The starting design is a 117-residue nanobody that sits with all three CDR loops against YusV, the ATP-binding protein of a siderophore transport system from Bacillaceae. All structures and binding effects here come from computation, and none has been measured.

Target sequence: MMELHNVSFSYSKQQPLIDKLSGSIRLGHITSIVGPNGSGKSTMLSLLARQLHVQQGYTTLYKKNIDTYSLKNWAKQLAIVYQQNDVAHEFTIKSLVKYGRFPYQNRFRSWKKEDEQAVEEALAMTGLDTMANKSLLQLSGGERQRVWLALSLAQQTPILLLDEPTTYLDLYHQFELLDLIEGLKREQGKTIVMVLHDLNQALQYSDDLWVMKEGSLVAAGNVQDVLTTSLVEDVFCVRARIDKGSEGTRPLLIPTGKVSREGV

Starting binder, numbered sequentially rather than by an antibody scheme: QVQLVESGGGLVQAGGSLRLSCAASGIIFRHYDMAWYRQDPGKQRALVARIYFGGATIYDDSVKGRFTISRDNAKNTVHLQMNSLKPEDTAVYYCNAQNVSLGLEYWGQGTQVTVSS

A model of the two together, with the target as the first chain:
């Protein structure tokens, strides 16, 4: 379990973003975080990654406070792919992906064959192996996102966090990415936590769902139990129905209209 | 190689101001959290202010309202504006860069700030 205990965080006095939030993330599962804009989703991901530090409460991994991990040991447990697209112009794809092996380096450990193998596997998994010597300047936004994913895969961590990984991708590449992520969970037993905006992506690709609103965790659990028409109306202000589909397929959420902020 | 070079320290009268600067090279600057630490003789370095790569800032309680941390990603610099200085602010100030995702941390050589009464 990765667990949050009464966690609070605010950037400024005007907007408390996370207020006394408690929750659990099951290891070896895919948990998706959903909610309206401004509900604190990306802030929550940054707190889980130790990119931001909690102002109240604490977070544990394997029943150990995450703040007690050294920087290098933490980087071996958890990797994160942010939504940013800025890259250093002096890097080739392979040279940037090699940074994923930095947590394993010290003055007594030189670059080993296993580091080279990790980089080559990460490049292959993301479809970047034939382009490894290209400059990052030559890449589209979606291709740059795959490079950051490859870097994180080269870290070979048990936990992977992804902040809006399908934004800026066309539909084909969204499914390609989500299929890769699902394969990481299925084949490697990775724990995945990702922020998604598309509720159908969450329904189709997640084991568990976290629903955030106004800095609070308003629902959590198995995705098919949590994602109901009443929840969608209450949290997203959208009227919807759920099409159960045929046996062996996941349900589909069908939005049908907006709900007024003051209504229902 | 990675270098963090501090400047802007020196001697100032109580109530005065200083602006510390740290120039970074050898890193992908926009991906690092930048911070200023201080060290008193015989003590461990203590956080004064941090600016995360996303722009969020935190401050030690003793400097809130007096000190402002900022960064310029185009010039690869981080600054600490130190106003209303007190003799208690006398210390060596260090620039710090962290990439939490990769487990990397770098330090500058430090710059002396001395506040006379």
């Amino acid at each position: 379990m990765m667990e949050l205990h009464n966690v609070s965080f605010s950037y400024s006095k005007q907007q408390p973003l996370i207020d006394k939030l408690s929750g659990s993330i099951r290891l070896g599962h895919i948990t998706s975080i959903v909610g309206p804009n401004g509900s604190g989703k990306s802030t929550m991901l940054s707190l889980l990654a130790r990119q931001l530090h909690v102002q109240q409460g604490y977070t544990t991994l394997y029943k150990k406070n995450i703040d007690t991990y050294s920087l290098k040991n933490w980087a071996k447990q958890l990797a994160i792919v942010y939504q940013q697209n800025d890259v250093a112009h002096e890097f080739t794809i392979k040279s940037l992906v090699k940074y994923g092996r930095f947590p394993y380096q010290n003055r007594f450990r030189s670059w080993k064959k296993e580091d080279e193998q990790a980089v080559e596997e990460a490049l292959a998994m993301t479809g970047l192996d034939t382009m490894a010597n290209k400059s990052l300047l030559q890449l589209s936004g979606g291709e740059r996102q795959r490079v950051w994913l490859a870097l994180s895969l080269a870290q070979q961590t048990p936990i992977l966090l992804l902040d809006e990984p399908t934004t800026y991708l066309d539909l084909y590449h969204q499914f390609e990415l989500l299929d890769l992520i699902e394969g990481l969970k299925r084949e490697q037993g990775k724990t995945i936590v990702m922020v998604l905006h598309d509720l159908n992506q969450a329904l189709q690709y997640s084991d568990d769902l976290w629903v955030m609103k106004e800095g609070s965790l308003v629902a959590a659990g198995n995705v098919q139990d949590v994602l109901t028409t009443s929840l969608v109306e209450d949290v997203f202000c959208v009227r919807a129905r759920i099409d159960k589909g045929s046996e062996g397929t996941r349900p589909l959420l069908i939005p049908t209209g907006k709900v007024s902020r003051e209504g229902v | 190689q990675v270098q963090l070079v501090e400047s802007g320290g020196g001697l100032v009268q109580a109530g005065g101001s200083l602006r510390l600067s740290c120039a970074a090279s050898g890193i992908i600057f926009r991906h690092y959290d930048m911070a200023w630490y201080r060290q008193d003789p015989g003590k461990q370095r203590a956080l004064v202010a941090r600016i995360y790569f996303g722009g969020a800032t935190i401050y030690d309680d003793s400097v809130k309202g007096r000190f402002t941390i900022s960064r310029d990603n185009a010039k690869n610099t981080v600054h600490l504006q130190m106003n209303s200085l007190k003799p208690e602010d006398t210390a060596v100030y260090y620039c710090n860069a962290q990439n939490v995702s990769l487990g990397l941390e770098y330090w500058g050589q430090g710059t002396q700030v001395t506040v006379s009464s």

In CDR1, I28 rests on target A88 and F91, R30 forms a salt bridge with target D86, H31 meets target Q84 and W148, and D33 hydrogen-bonds to target Q51. In CDR2, Y52, F53 and A56 cover the target loop residues Y11, Q51, L52 and Y82. In CDR3, V100, L102, L104 and E105 lie across target R50, L71, Y99 and F102, while the backbone of S101 hydrogen-bonds to target Q155.

As a result of S101L/G103A in CDR3, predicted affinity decreases. Beforehand, S101 makes its backbone bond and G103 grazes target L71, K72 and A75. The mutant cannot be placed reliably, so its contacts are unknown. Both side chains grow and may crowd the loop, but their effects cannot be separated. The starting design stays.

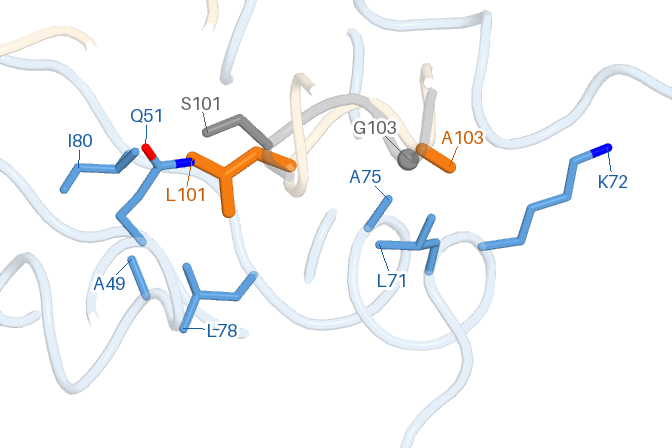
S101L/G103A near target A49, Q51, L71, K72, A75, L78 and I80, with old side chains gray, new ones orange and target residues blue. The close-ups each come from a single predicted structure, whose polar contacts are dashed; only those that persist from model to model count as bonds in the text.

If F53R were made in CDR2, binding would probably be about the same. Phenylalanine touches target Q51 and Y82, while arginine keeps only Y82. Its long side chain may stand in for the ring against that tyrosine. The substitution is not kept here.

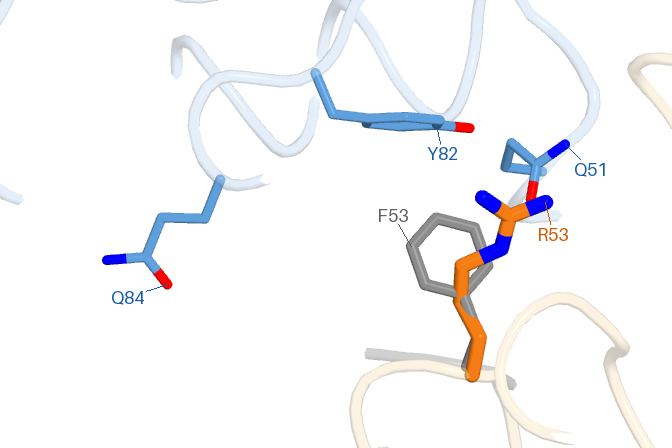
F53R with target Q51, Y82 and Q84.

Consider Y52D/S101T. Relative to the starting design, computed affinity is lowered. The CDR2 ring that lies on target Q51 and L52 becomes a short acid, and the CDR3 serine bonded to target Q155 gains a branch. No dependable pose emerges to show whether lost packing, new charge or crowding is responsible.

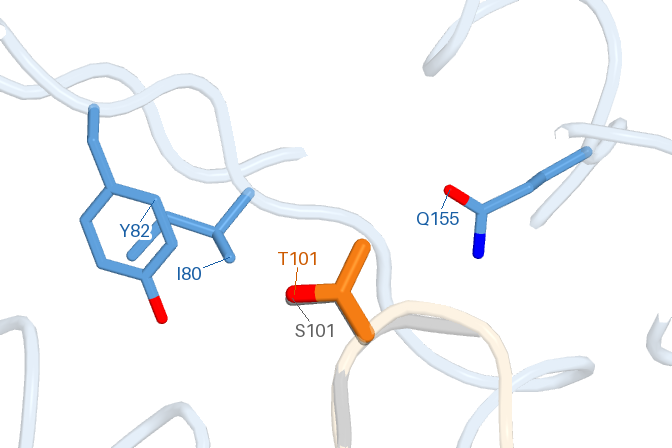
S101T laid onto the earlier design's pose, with target I80, Y82 and Q155.

The predicted effect of F53V/S101Y on binding is negative. Valine replaces the ring against target Q51 and Y82, and a bulky tyrosine replaces the serine by target Q155. Placement is again uncertain. Three mutants that enlarge S101 now fare worse, suggesting limited room there, although each carries a second substitution.

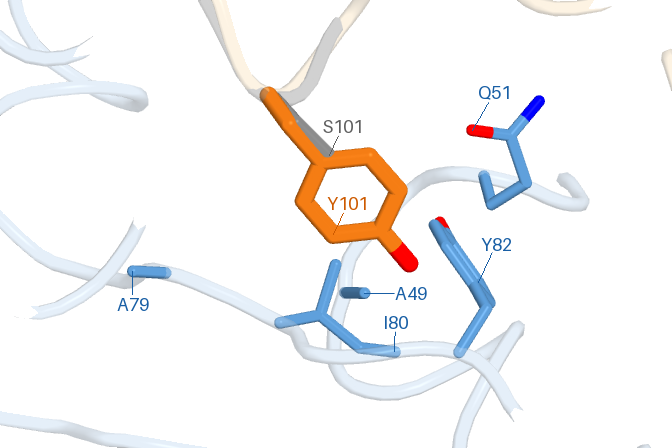
S101Y laid onto the earlier design's pose, with target A49, Q51, A79, I80 and Y82.

As a result of Y52S, modelled affinity holds. Serine only brushes target Q51 and L52, where tyrosine lies against both. That packing appears dispensable, so loss of the ring alone is unlikely to explain Y52D/S101T. The starting design remains the best so far.

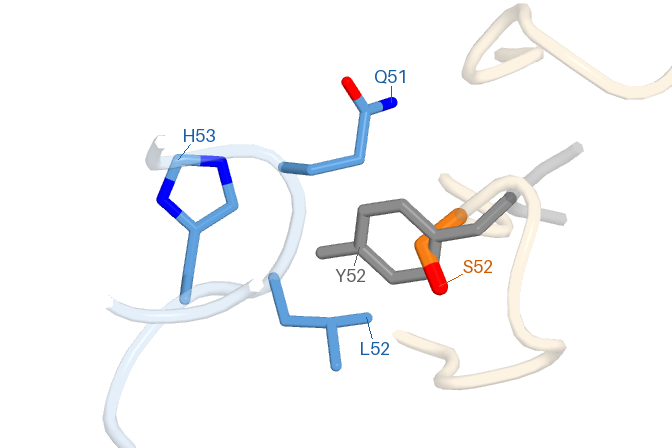
Y52S with target Q51, L52 and H53.

If G103W/E105F were made, binding would probably be compromised. In the starting CDR3, G103 skims the target helix bearing L71, K72 and A75, and E105 leans on target L71. The mutant has no trustworthy pose. Two large rings may overfill this space, or the loop may need the flexibility of glycine.

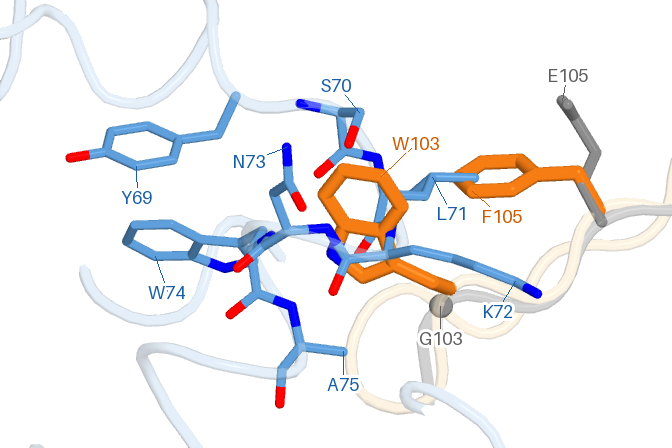
G103W/E105F laid onto the earlier design's pose, with target residues Y69 through A75.

Consider H31L/A56N. Relative to the starting design, predicted affinity is raised. In CDR1, L31 gives up the histidine's hydrogen bond to target Q84 but stays against target W148, whose broad ring plausibly suits a nonpolar partner. In CDR2, N56 keeps the alanine's contact with target Y11 and adds a hydrogen bond to it. Either substitution could supply the gain, and both are carried forward.

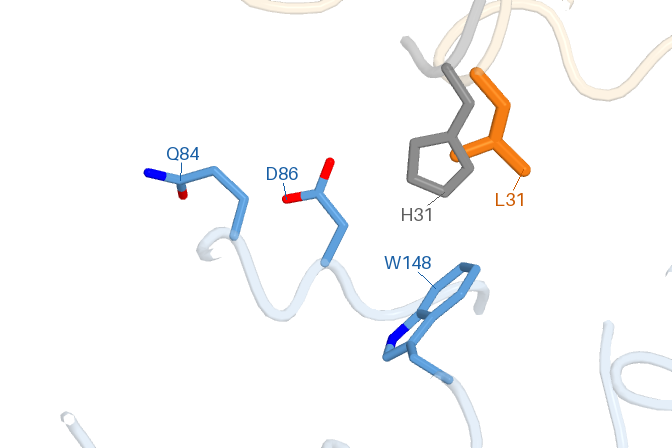
H31L with target Q84, D86 and W148.

The computed effect of R30N/F53R on binding is strongly positive. In the best design so far, R30 has no steady salt bridge and only grazes target D86, V87 and A88. The shorter, neutral N30 hydrogen-bonds to the backbone of target D86, and binder I28 gains contact with target V87. R53 lies on target Y82, as F53 does. Since F53R alone is neutral, a better CDR1 fit is a reasonable inference, but that comparison uses an earlier background and the substitutions may cooperate. Both are kept.

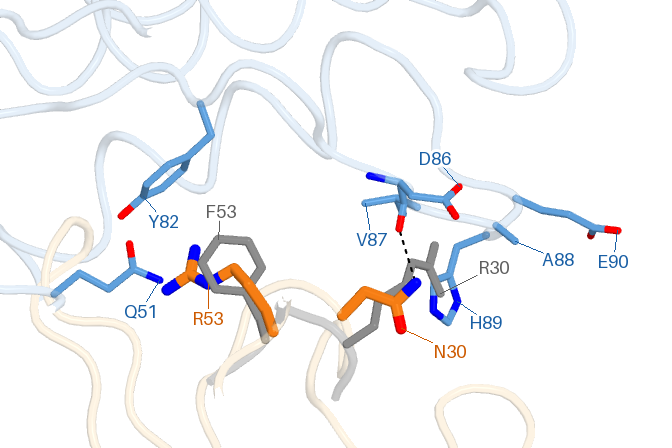
R30N/F53R with target Q51, Y82 and D86 through E90.

With L104I in CDR3, expected affinity holds. Both isomers rest on target F102, which seems to accept either hydrophobic shape. Binder I28 loses its contact with target V87 at no evident cost, so that contact is unlikely to explain the preceding gain by itself. L104 stays.

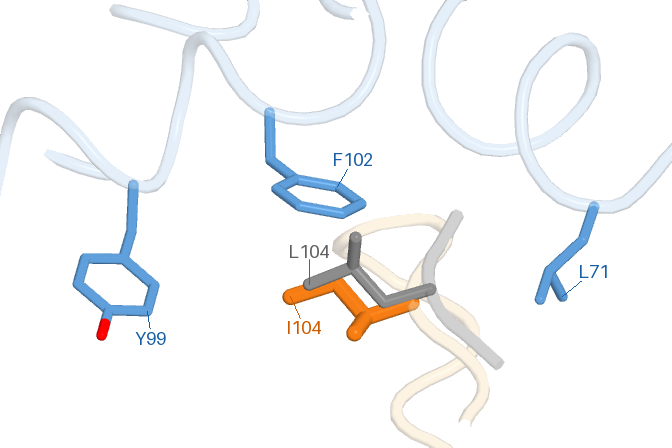
L104I with target L71, Y99 and F102.

If Q98L were made, binding would probably be improved. The CDR3 glutamine hardly reaches target L71, whereas leucine settles against it. Replacing a polar amide with hydrocarbon likely extends the hydrophobic patch that binder V100 already forms on this helix residue. The gain belongs to a single substitution, which joins the best design so far.

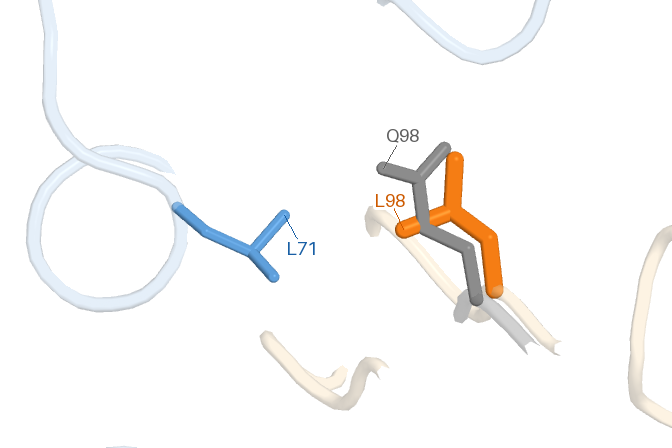
Q98L with target L71.

Consider Y52W. Relative to the best design so far, modelled affinity is lowered. Tyrosine by now touches target Y11, Q51 and L52. Tryptophan keeps all of these and adds a hydrogen bond to the backbone of target Q51, so the contacts do not explain the loss. Given the earlier tolerance for serine, excess bulk is one possibility.

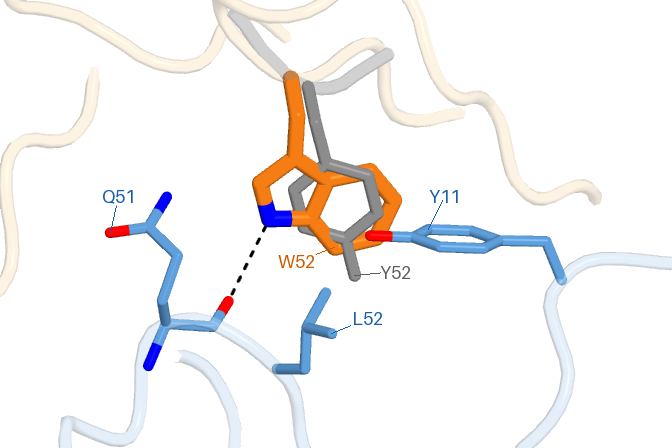
Y52W with target Y11, Q51 and L52.

The predicted effect of N30S/G54N on binding is neutral. S30 loses the hydrogen bond and close packing with target D86. In CDR2, N54 brushes target Y11 where glycine makes no lasting contact, and binder Y52 slips off target Q51. Unless the substitutions offset each other, the N30 bond is not essential. Neither is kept.

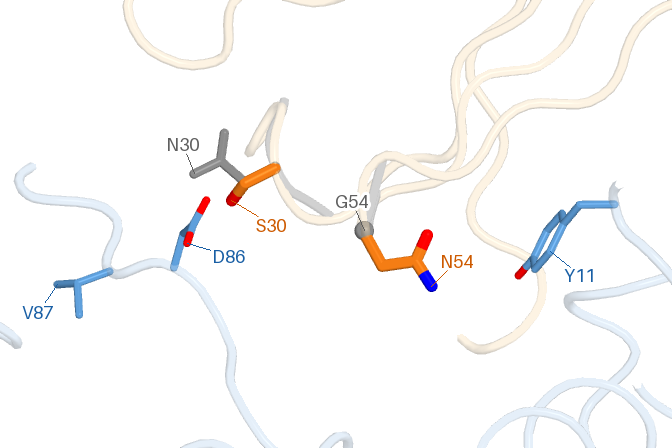
N30S/G54N with target Y11, D86 and V87.

As a result of G54N alone, computed affinity is essentially unchanged. Asparagine again adds only a glancing touch on target Y11, and it is not adopted. This argues against compensation in the previous mutant. Serine seems acceptable at binder position 30, so removing arginine may matter more than installing asparagine.

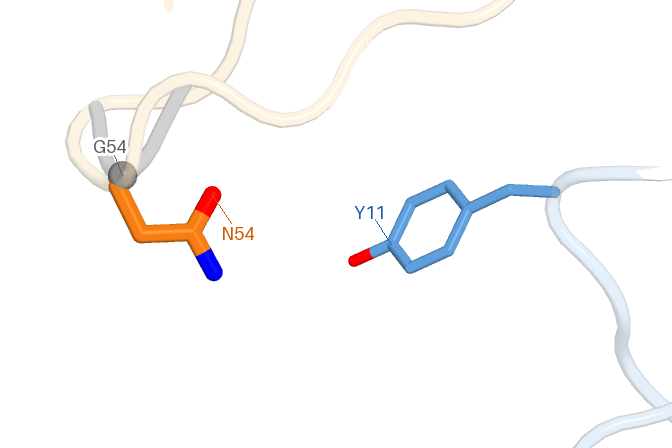
G54N with target Y11.

If S101G were made, binding would probably be untouched. The hydrogen bond to target Q155 comes from the binder's backbone, and glycine preserves it. This fits a position that needs no side chain and may have little space for a large one. S101 is retained.

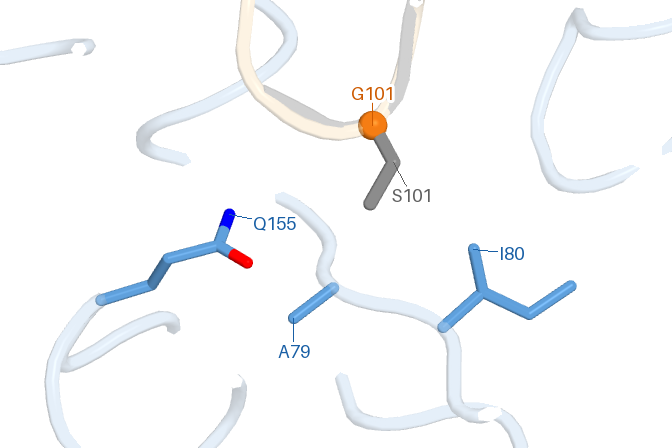
S101G with target A79, I80 and Q155.

Consider D33L/V100F. Against the best design so far, predicted affinity is sharply lowered. In CDR1, leucine cannot make the aspartate's hydrogen bond to target Q51 and scarcely meets that residue. In CDR3, F100 contacts target R50 and L71 just as valine does, while binder I28 picks up target L96. The lost polar bond, strain from the larger ring, or both could account for the drop.

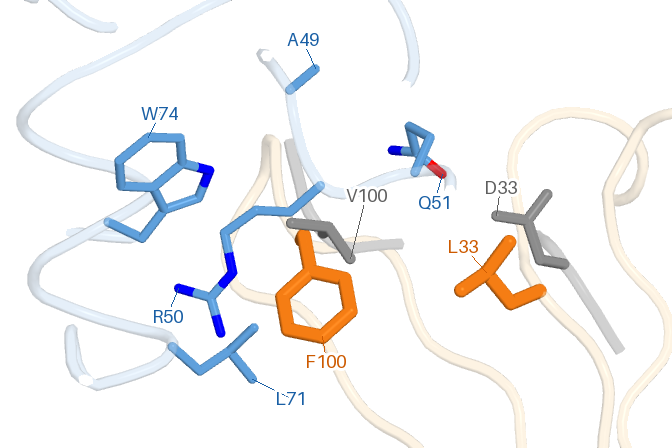
D33L/V100F with target A49, R50, Q51, L71 and W74.

The modelled effect of I58V/L98N on binding is negative. In CDR2, V58 keeps the isoleucine's contact with target Y11 and adds target F9, while N98 loses the leucine's hold on target L71. The latter is the likelier cause, since it removes the packing gained with Q98L, though I58V is not tested alone.

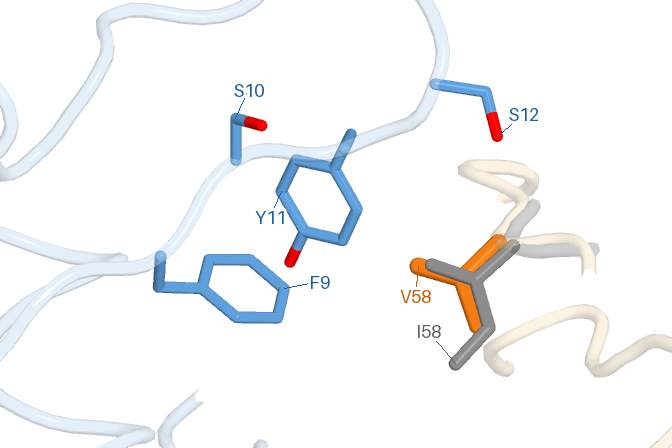
I58V with target F9, S10, Y11 and S12.

As a result of Y59S, predicted affinity holds. Neither side chain at this CDR2 position makes lasting contact with the target, which probably explains why the ring can go without penalty. The substitution is not carried forward.

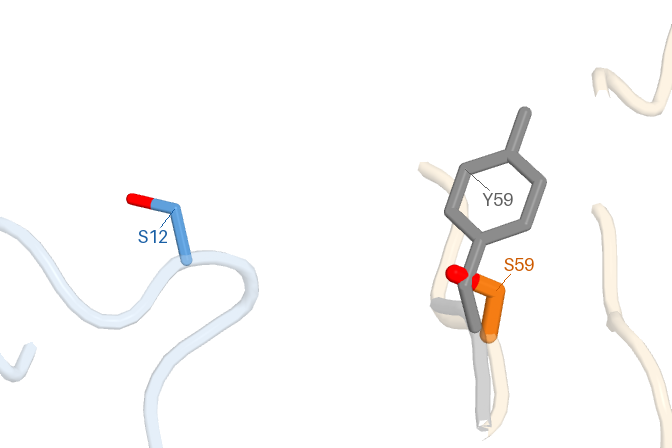
Y59S with target S12.

The overall best design is R30N/H31L/F53R/A56N/Q98L. Its interface is confidently modelled, and it is predicted to bind far better than the starting design.

Final sequence: QVQLVESGGGLVQAGGSLRLSCAASGIIFNLYDMAWYRQDPGKQRALVARIYRGGNTIYDDSVKGRFTISRDNAKNTVHLQMNSLKPEDTAVYYCNALNVSLGLEYWGQGTQVTVSS

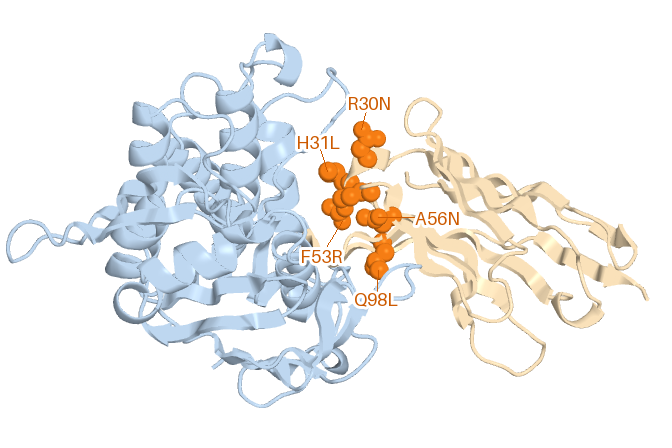
The whole final complex, with the target pale blue, the binder pale orange and the side chains of R30N/H31L/F53R/A56N/Q98L as orange spheres.

For this target, the predictions favor medium-sized aliphatic side chains against the hydrophobic residues of its helices. The clearest case is binder L98 on target L71, where a polar amide appears less suitable. Binder V100 shares that patch, L102 and L104 cover target Y99 and F102, and I28 spans target V87, F91 and Y99. Isoleucine serves equally at binder position 104. Binder L31 on target W148 and N56 on target Y11 are favored as a pair, although the final model shows N56 packing without its hydrogen bond.

Along the target's loops, the favored binder is more polar. It has a small neutral residue at position 30 near target D86, together with R53 on target Y82, and it keeps D33 bonded to target Q51. Binder position 101 is best left as serine or glycine, with its backbone reaching target Q155, while positions 54 and 59 tolerate the substitutions tried.

The predictions mostly disfavor added bulk. Tryptophan at binder position 52 is unfavorable on its own. Larger residues at 101 and 103, an acid at 52, a ring at 105 and especially D33L/V100F are also worth avoiding, though the evidence against these comes only from paired substitutions.